Designing a helical minibinder against a DnaJ C-terminal domain-containing protein

The surface covered by the binder is a stretch of short strands and flanking loops on a chaperone DnaJ C-terminal domain-containing protein from a Chloroflexota bacterium. It offers hydrophobic side chains, charged ones and exposed backbone. The binder has 81 residues and three helices. All structures and outcomes here are computed predictions, and none comes from an experiment.

Target sequence: MLPHPRFAAKGRDLYTPLALVDDQAALGDEVTIQSLTGGQLQLRIPPASQAGKVFRLKGKGLPPLKDGLPGDLYATLEIRIPEPISPALHDLYEGIRKARTS

Starting binder: SNPFYRAYLASLSKSERRRYIRELKRYLRRLFRRFRRLQRKLKAAKRSGNPSAAAKYEEKLEEVFIIIRFTISQIGAAQAQ

Predicted starting complex, target first:
């Protein structure tokens, strides 16, 4: 079984992107990401989280194997808009535009 | 390919990349030692008729194997840069 291709190792620390849709970042959310070995990790996204924000999951990097501490997992926020845009979602986005420009 | 990893590798000097690869290979050797140790523990659990311990060691072996394959993949990508 191949590991998830989106991890990069720097020493025992792991780096991965965290792709969220715009409403998850704006409103906040609780999301699950998978560790390198397939475990589930819970992560709370605060409201108004910006692209590039780094979330540190302590001890969720690579194991030390001999001595020292495990590495950490660093998840970097990437913000996406939904695709496709349904007619209902389109109307909601028009409401957001009107609220912002009012 | 992994654009985060490629960007990281591109940020390294030639000597930094060689050091990084050496450190990954050292980590890989430790992974193989742990893998062999777990194999011995699994064999012992099976000989003693302990299915609970055997299942535990099989799970640990799978996790270490995933990390081994990941580490080999990281080394290969770093050497290709």
């Amino acid at each position: 079984m191949l590991p998830h291709p989106r991890f990069a190792a720097k020493g025992r620390d792991l780096y991965t992107p965290l792709a969220l849709v715009d409403d998850q970042a704006a409103l906040g959310d609780e999301v699950t990401i998978q560790s390198l070995t397939g475990g589930q990790l819970q992560l709370r996204i605060p409201p108004a989280s910006q692209a590039g924000k780094v979330f540190r999951l302590k001890g969720k990097g690579l194991p030390p194997l001999k001595d020292g501490l495990p590495g950490d997992l660093y998840a970097t926020l990437e913000i996406r808009i939904p695709e496709p845009i349904s007619p209902a979602l389109h109307d909601l986005y028009e409401g957001i535009r009107k609220a912002r420009t009012s | 390919s992994n654009p985060f990893y490629r960007a990281y590798l591109a940020s390294l000097s030639k000597s930094e990349r060689r050091r990084y690869i050496r450190e990954l290979k050292r980590y890989l050797r430790r992974l193989f030692r742990r893998f062999r140790r777990l194999q011995r523990k699994l064999k012992a659990a099976k000989r003693s008729g302990n299915p609970s311990a055997a299942a535990k060691y099989e799970e640990k072996l799978e996790e270490v194997f995933i990390i081994i394959r990941f580490t080999i993949s990281q080394i290969g990508a770093a050497q290709a840069q």

Each design makes replacements in the incumbent, the best binder so far, and is compared with it. Replacements carry forward only when a design becomes the incumbent.

Problem 1. What follows from F4V, R34Y and T71V, one in each helix?

Solution. Predicted binding is essentially unchanged. The binder's Phe4 lies against target Thr16 and Pro17, whereas valine only grazes target Ala8. Tyr34 rests on target Leu65, which arginine hardly reached, but binder Arg30 loses that contact. Position 71 makes no lasting contact either way. Gains and losses may cancel.

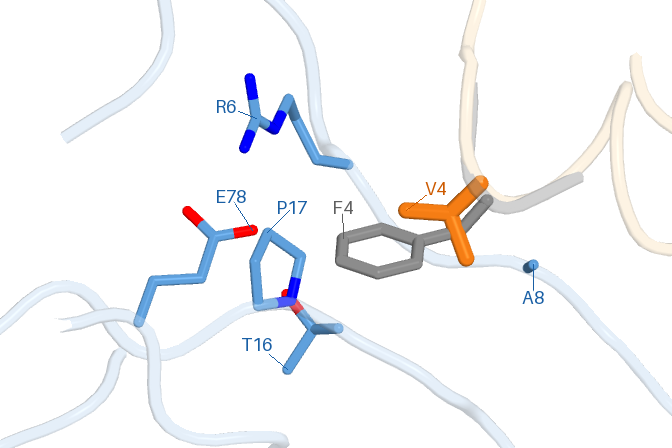
F4V near target Ala8, Thr16 and Pro17, with the old side chain gray, the new one orange and target residues blue. These views use one predicted model apiece and draw its polar contacts as dashes; the text counts only contacts that most of the models share.

Problem 2. How does the binder fare with N2S in its opening loop and Q74A in helix 3?

Solution. The pair is predicted to impair binding. Asn2 rests on target Arg6 and hydrogen-bonds to the backbone of target Phe7, while Gln74 bonds to that of target Ala9. Serine only brushes this region and alanine loses touch, so the shorter side chains probably cannot reach those backbone partners.

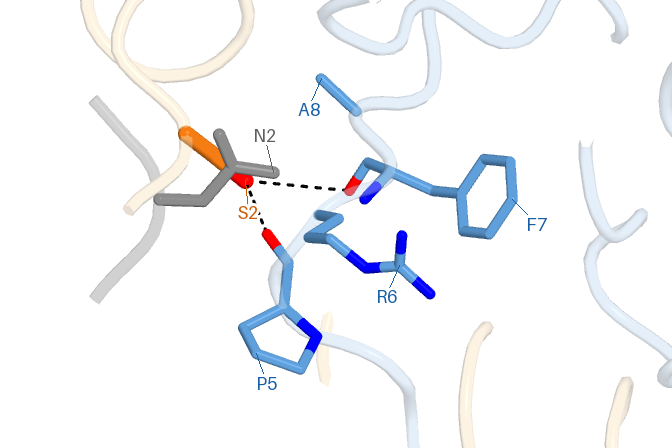
N2S beside target Pro5, Arg6, Phe7 and Ala8.

Problem 3. What is the effect of Y8F, Y27R, R69Y and F70I together?

Solution. They are predicted to impair binding severely, and no reliable pose emerges. In the incumbent, Phe70 sits among target Phe7, Ala9, Leu14, Leu36 and Leu62. Tyr27 lies on target Arg12, Leu62 and Leu65 and bonds to the Pro63 backbone. Losing these rings plausibly matters more than altering Tyr8, on target Lys10, or Arg69, which has no stable partner.

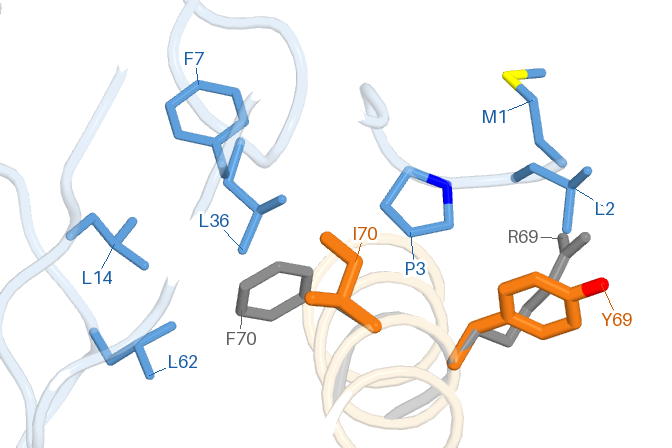
F70I and R69Y laid onto the incumbent's pose, near target Phe7, Leu14, Leu36 and Leu62.

Problem 4. What happens when R34Y in helix 2 joins E59K and T71V in helix 3?

Solution. This design is predicted to improve binding and becomes the incumbent. Tyr34 again gives target Leu65 a broad hydrophobic partner, although binder Arg30 now approaches the like-charged target Arg12. Positions 59 and 71 make no persistent contact. Relative to design 1, Phe4 is retained and Lys59 added, and either could account for the difference.

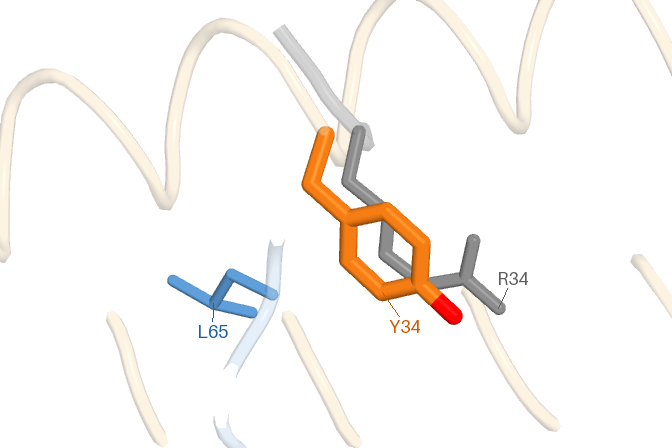
R34Y beside target Leu65.

Problem 5. How do N2F and Y5H, near the binder's start, combine with I67V and Q74D in helix 3?

Solution. The set is predicted to impair binding greatly. Phe2 still touches target Arg6, but the hydrogen bond to target Phe7 disappears. Asp74, unable to donate a hydrogen bond as glutamine does, barely reaches target Ala9. Val67 keeps target Pro63 but loses Thr37. His5 adds target Arg6 to its Ala8 contact, apparently too little compensation.

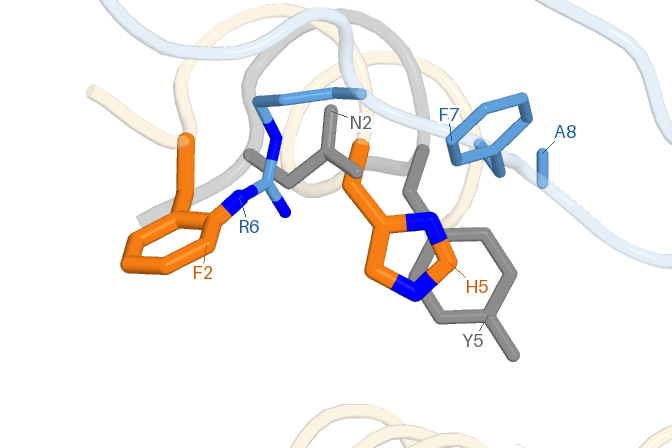
N2F and Y5H near target Arg6, Phe7 and Ala8.

Problem 6. What comes of Y5W in helix 1 with Y27L and Y34M in helix 2?

Solution. Together they are predicted to impair binding sharply. Leu27 keeps target Leu62 and Leu65 but loses Arg12 and, lacking a hydroxyl, the bond to the Pro63 backbone. Met34 only skims target Leu65. Trp5 stays on target Ala8, while binder Asn2 loses its backbone bond. Hydrophobicity alone may be insufficient at position 27.

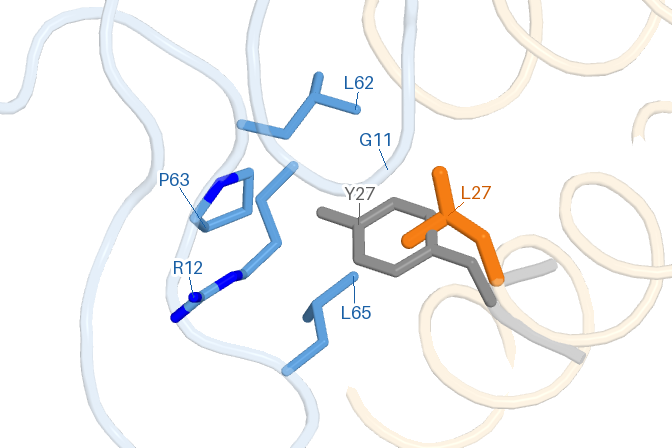
Y27L among target Arg12, Leu62, Pro63 and Leu65.

Problem 7. What do Y27R and Y34R in helix 2 do alongside I66N in helix 3?

Solution. They are predicted to impair binding heavily, leaving no trustworthy pose. Both tyrosines cover target Leu65 in the incumbent, and Ile66 meets target Thr37. Charged or polar substitutes probably suit this packing poorly, and Arg27 could also repel target Arg12.

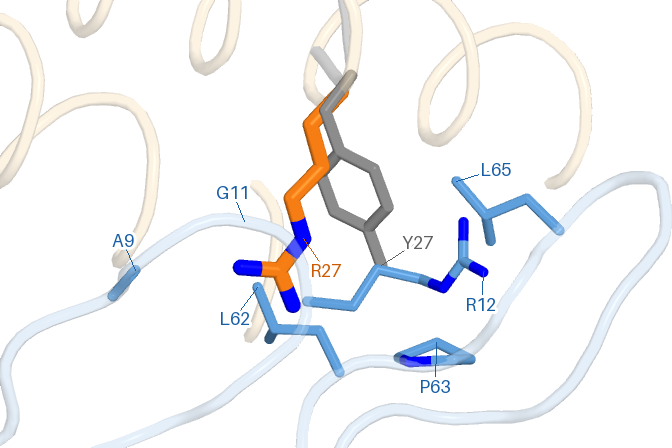
Y27R laid onto the incumbent's pose, near target Arg12, Leu62, Pro63 and Leu65.

Problem 8. What results from F4V in helix 1 and R19A in helix 2?

Solution. The two are predicted to impair binding. Phe4 spans target Ala8, Tyr15, Thr16 and Pro17, whereas valine merely brushes Tyr15. Binder Tyr20 also stops packing against target Ala9, though Phe70 gains target Ala8. Position 19 has no regular partner, so the lost ring is the likelier cause in this setting.

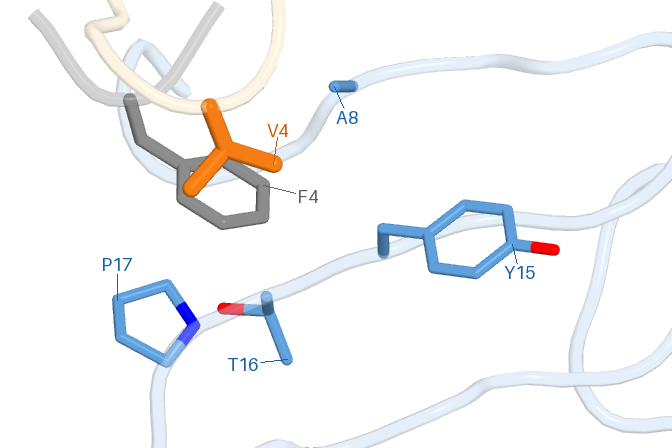
F4V near target Ala8, Tyr15, Thr16 and Pro17.

Problem 9. How does a design with F4N in helix 1 and I66A and F70R in helix 3 compare?

Solution. It is predicted to impair binding drastically, and the binder adopts a different pose. None of the new residues holds onto the target. Phe4's strand contacts, Ile66's contact with target Thr37 and Phe70's hydrophobic cluster all vanish. Burying arginine's charge in that cluster would probably be costly.

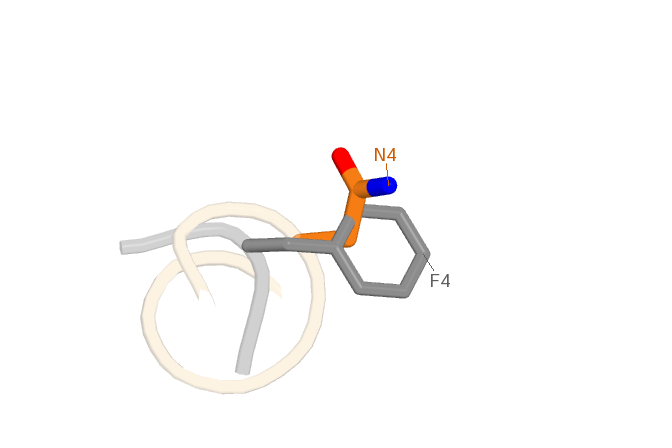
F4N with the old binder laid onto the new pose, where no target residue is close enough to draw.

Problem 10. What is expected of R6Q in helix 1 and I67T in helix 3?

Solution. These replacements are predicted to impair binding. Binder position 6 has no steady partner before or after. Ile67 bridges target Thr37 and Pro63, but the smaller, more polar threonine retains only Pro63, as valine did. This suggests that isoleucine's reach is useful.

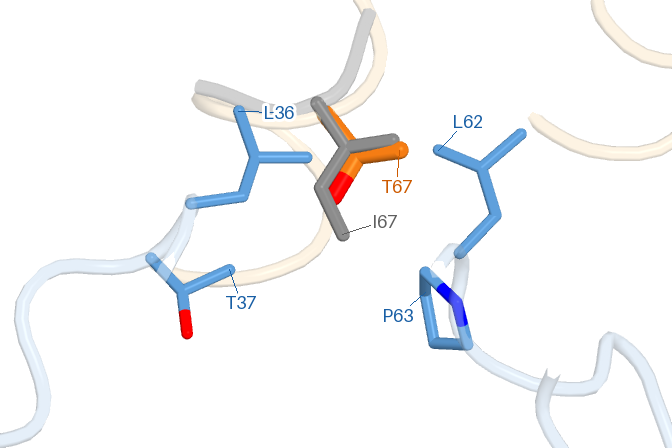
I67T near target Leu36, Thr37, Leu62 and Pro63.

Problem 11. What happens with Y20L and L31H in helix 2 and Q74L in helix 3?

Solution. This combination is predicted to impair binding. Tyr20 and Gln74 both hydrogen-bond to the backbone of target Ala9, which leucine side chains cannot do. His31 only skirts target Pro63 and Leu65, where leucine rested on Leu65. A new bond from the binder's Ser1 backbone to target Arg6 seems not to repay these losses.

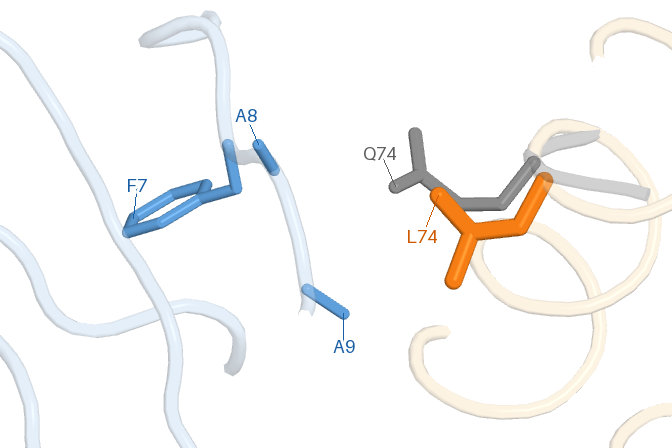
Q74L beside target Phe7, Ala8 and Ala9.

Problem 12. How do Y5V, Y34I and I66Y, one per helix, affect the design?

Solution. They are predicted to impair binding substantially. Val5 and Ile34 preserve the contacts with target Ala8 and Leu65, respectively. Tyr66 leaves target Thr37 for Leu2 and Pro3, and binder Glu63 loses Thr37 too. The bulky ring may disturb this edge of the interface, even though binder Gln74 gains a bond to the backbone of target Phe7.

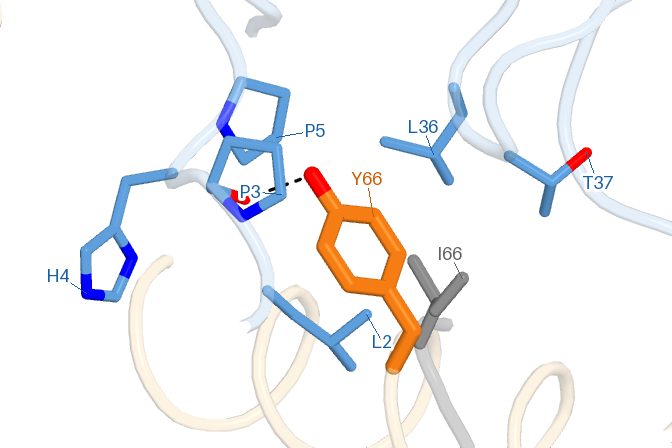
I66Y near target Leu2, Pro3, Leu36 and Thr37.

Problem 13. What do L31Y in helix 2 and Q74L in helix 3 produce?

Solution. The pairing is predicted to impair binding considerably. Tyr31 adds target Pro63 to its Leu65 contact, while Leu74 touches target Ala9 without glutamine's hydrogen bond. Binder Phe4 slips off target Thr16 and Pro17. Added bulk may shift the binder, and nonpolar contact seems a poor substitute for the backbone bond.

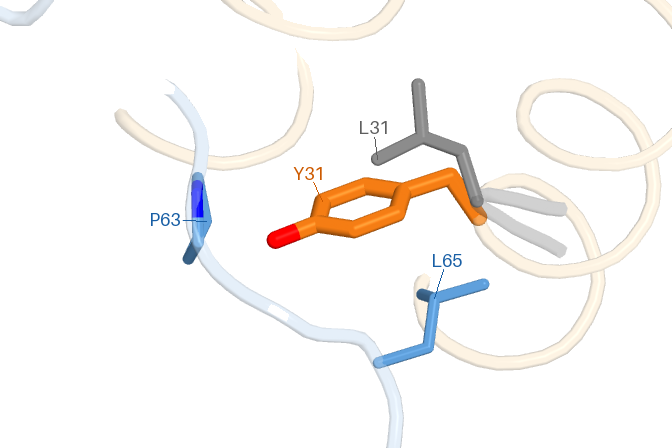
L31Y beside target Pro63 and Leu65.

Problem 14. What is the result of the adjacent helix 1 replacements F4V and Y5T?

Solution. The pair is predicted to improve binding, making this the new incumbent. Val4 keeps only target Pro17 from phenylalanine's contacts, but Thr5 trades tyrosine's packing on target Ala8 for a hydrogen bond to the Phe7 backbone. Binder Gln74 also settles against target Ala9. Since F4V brought no gain in designs 1 and 8, threonine, alone or in partnership with valine, is the likely source.

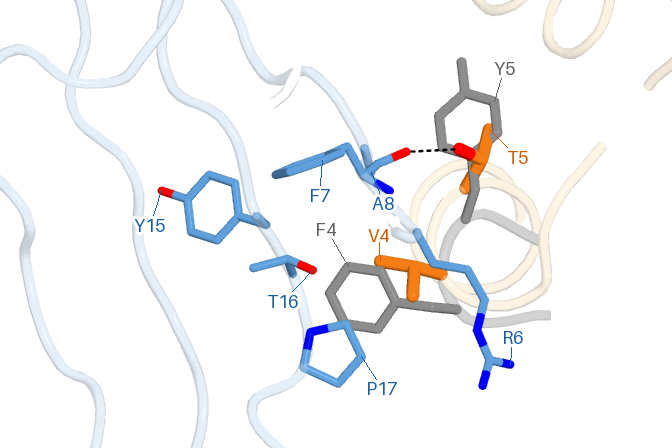
F4V and Y5T near target Phe7, Ala8, Tyr15 and Pro17.

Problem 15. How does the incumbent respond to Y27R in helix 2 with F70I and S73R in helix 3?

Solution. The changes are predicted to impair binding profoundly, with no dependable pose. Ser73 has no stable contact to lose. As in design 3, the binder gives up Tyr27 on the target's Leu62 to Leu65 loop and Phe70 in the hydrophobic cluster. Their individual shares remain unknown.

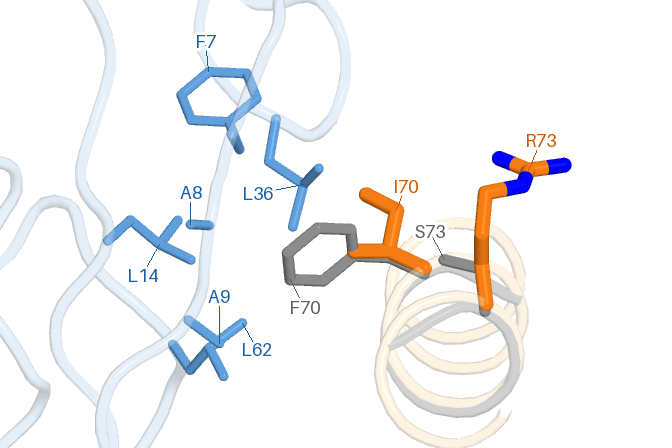
F70I and S73R laid onto the incumbent's pose, near target Phe7, Ala9, Leu14, Leu36 and Leu62.

Problem 16. What follows from Y8Q, Y27N, L31M and E63R, spread across the helices?

Solution. This design is predicted to impair binding severely, and its placement is uncertain. The original residues meet target Lys10 (Tyr8), Leu62, Pro63 and Leu65 (Tyr27), Leu65 (Leu31) and Thr37 (Glu63). Asparagine lacks tyrosine's reach and flat surface, making position 27 a suspect, though Phe70 is intact and the other replacements may contribute.

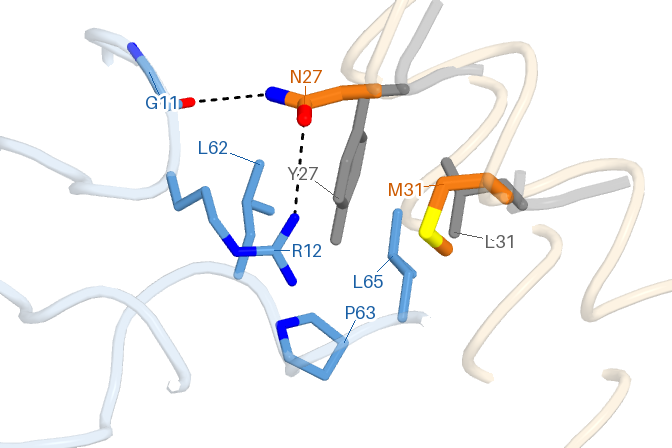
Y27N and L31M laid out near target Arg12, Leu62, Pro63 and Leu65.

Problem 17. What comes of Y8I in helix 1 with Y20N, L31A and R37W in helix 2?

Solution. The set is predicted to improve binding and becomes the incumbent. Ile8 moves from target Lys10 to Ala8 and Tyr15. Asn20 exchanges tyrosine's bond to target Ala9 for one to the Gly11 backbone and rests on Lys10. Ala31 still touches target Leu65, and Trp37 lies against target Lys66, where arginine only grazed Leu65. Binder Val4 gains target Tyr15, Leu12 gains Lys10, and Arg30 bonds to the Asp67 backbone. Smaller residues may allow a closer fit, but no replacement can be credited alone.

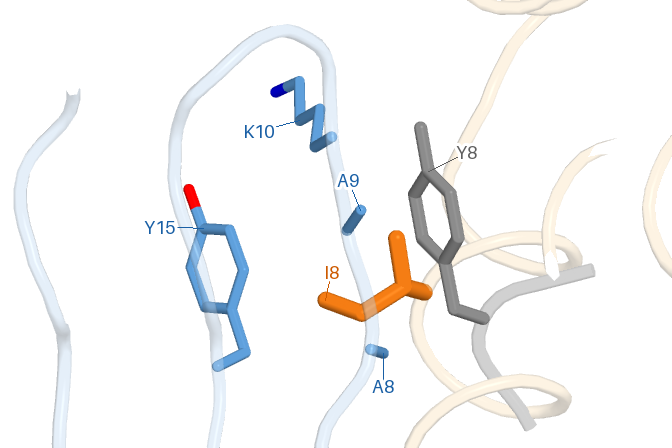
Y8I near target Ala8, Ala9, Lys10 and Tyr15.

Problem 18. What is the effect of E23Q and L24F in helix 2 with F70Y in helix 3?

Solution. They are predicted to impair binding markedly. Gln23, like glutamate, barely meets target Gly11, and Phe24 turns a glancing contact with target Ala9 into packing. Tyr70 bonds to the backbones of target Phe7 and Ala9 but loses Ala8 and Leu62. Binder Asn20 and Gln74 also lose packing. A hydroxyl in this hydrophobic cluster may cost more than it earns, although Phe24 could share the blame.

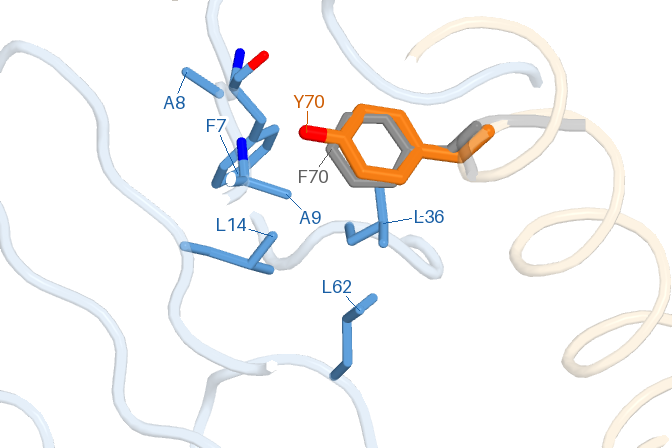
F70Y among target Phe7, Ala8, Ala9, Leu14, Leu36 and Leu62.

Problem 19. What happens with V4E in helix 1 and L24Y in helix 2?

Solution. Binding is predicted to stay about the same. Glu4 forms a salt bridge with target Arg6 and keeps Pro17, but leaves Ala8 and Tyr15 and nears the like-charged Glu78. Tyr24 bonds to the backbones of target Ala9 and Gly11, which leucine only brushed. Meanwhile binder Thr5 loses its backbone bond, and Leu12 and Asn20 leave target Lys10 as Ile8 reaches it. These exchanges apparently balance.

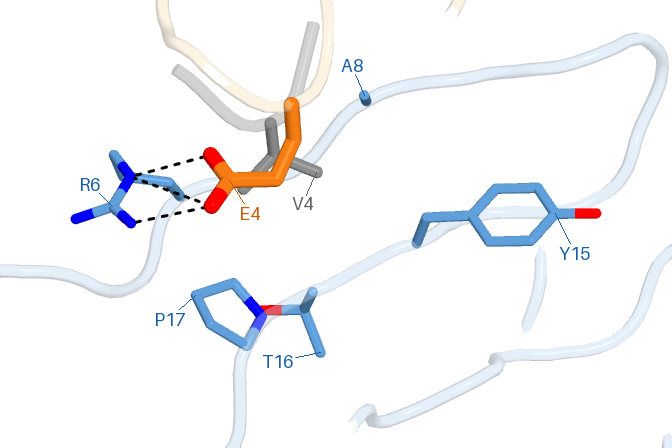
V4E near target Arg6, Ala8, Tyr15 and Pro17.

The best binder overall is design 17, which carries F4V, Y5T, Y8I, Y20N, L31A, R34Y, R37W, E59K and T71V. It is predicted to bind far better than the starting binder, and its interface is modelled with confidence.

Final binder: SNPVTRAILASLSKSERRRNIRELKRYLRRAFRYFRWLQRKLKAAKRSGNPSAAAKYEKKLEEVFIIIRFVISQIGAAQAQ

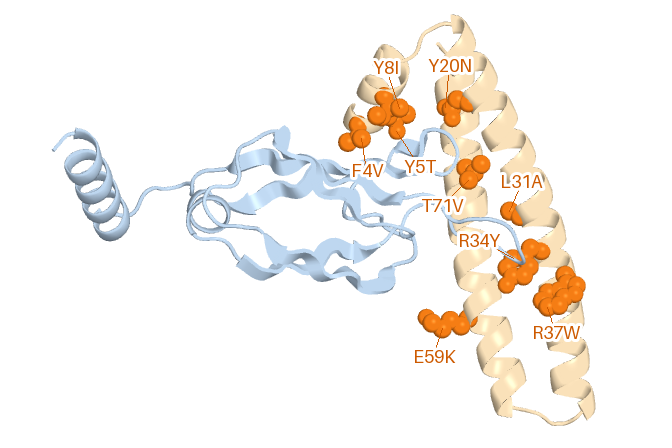
The whole final complex, with the target pale blue, the binder pale orange and side chains that differ from the start as orange spheres.

The predictions favor two aromatic anchors on the binder: Phe70 in the cluster around target Phe7, Leu14, Leu36 and Leu62, and Tyr27 on target Leu62 and Leu65, bonded to the Pro63 backbone. Every design altering either fares far worse, though always with other replacements present. They also favor polar side chains that reach exposed target backbone: Asn2 and Thr5 for Phe7, Asn20 for Gly11, and Gln74 for Ala9.

Around these, the favored binder has compact nonpolar Val4 and Ile8 against target Ala8 and Tyr15, in company with Thr5, and isoleucines at 66 and 67 against target Thr37. Along the target's Leu65 to Asp67 loop, it places a small Ala31, aromatic Tyr34 and Trp37, and Arg30 in a salt bridge with target Asp67. The predictions argue against charged or aliphatic substitutes for the anchors, a hydroxyl at 70, a large ring at 31 or 66, a shorter side chain at 67, and the loss of glutamine's amide at 74.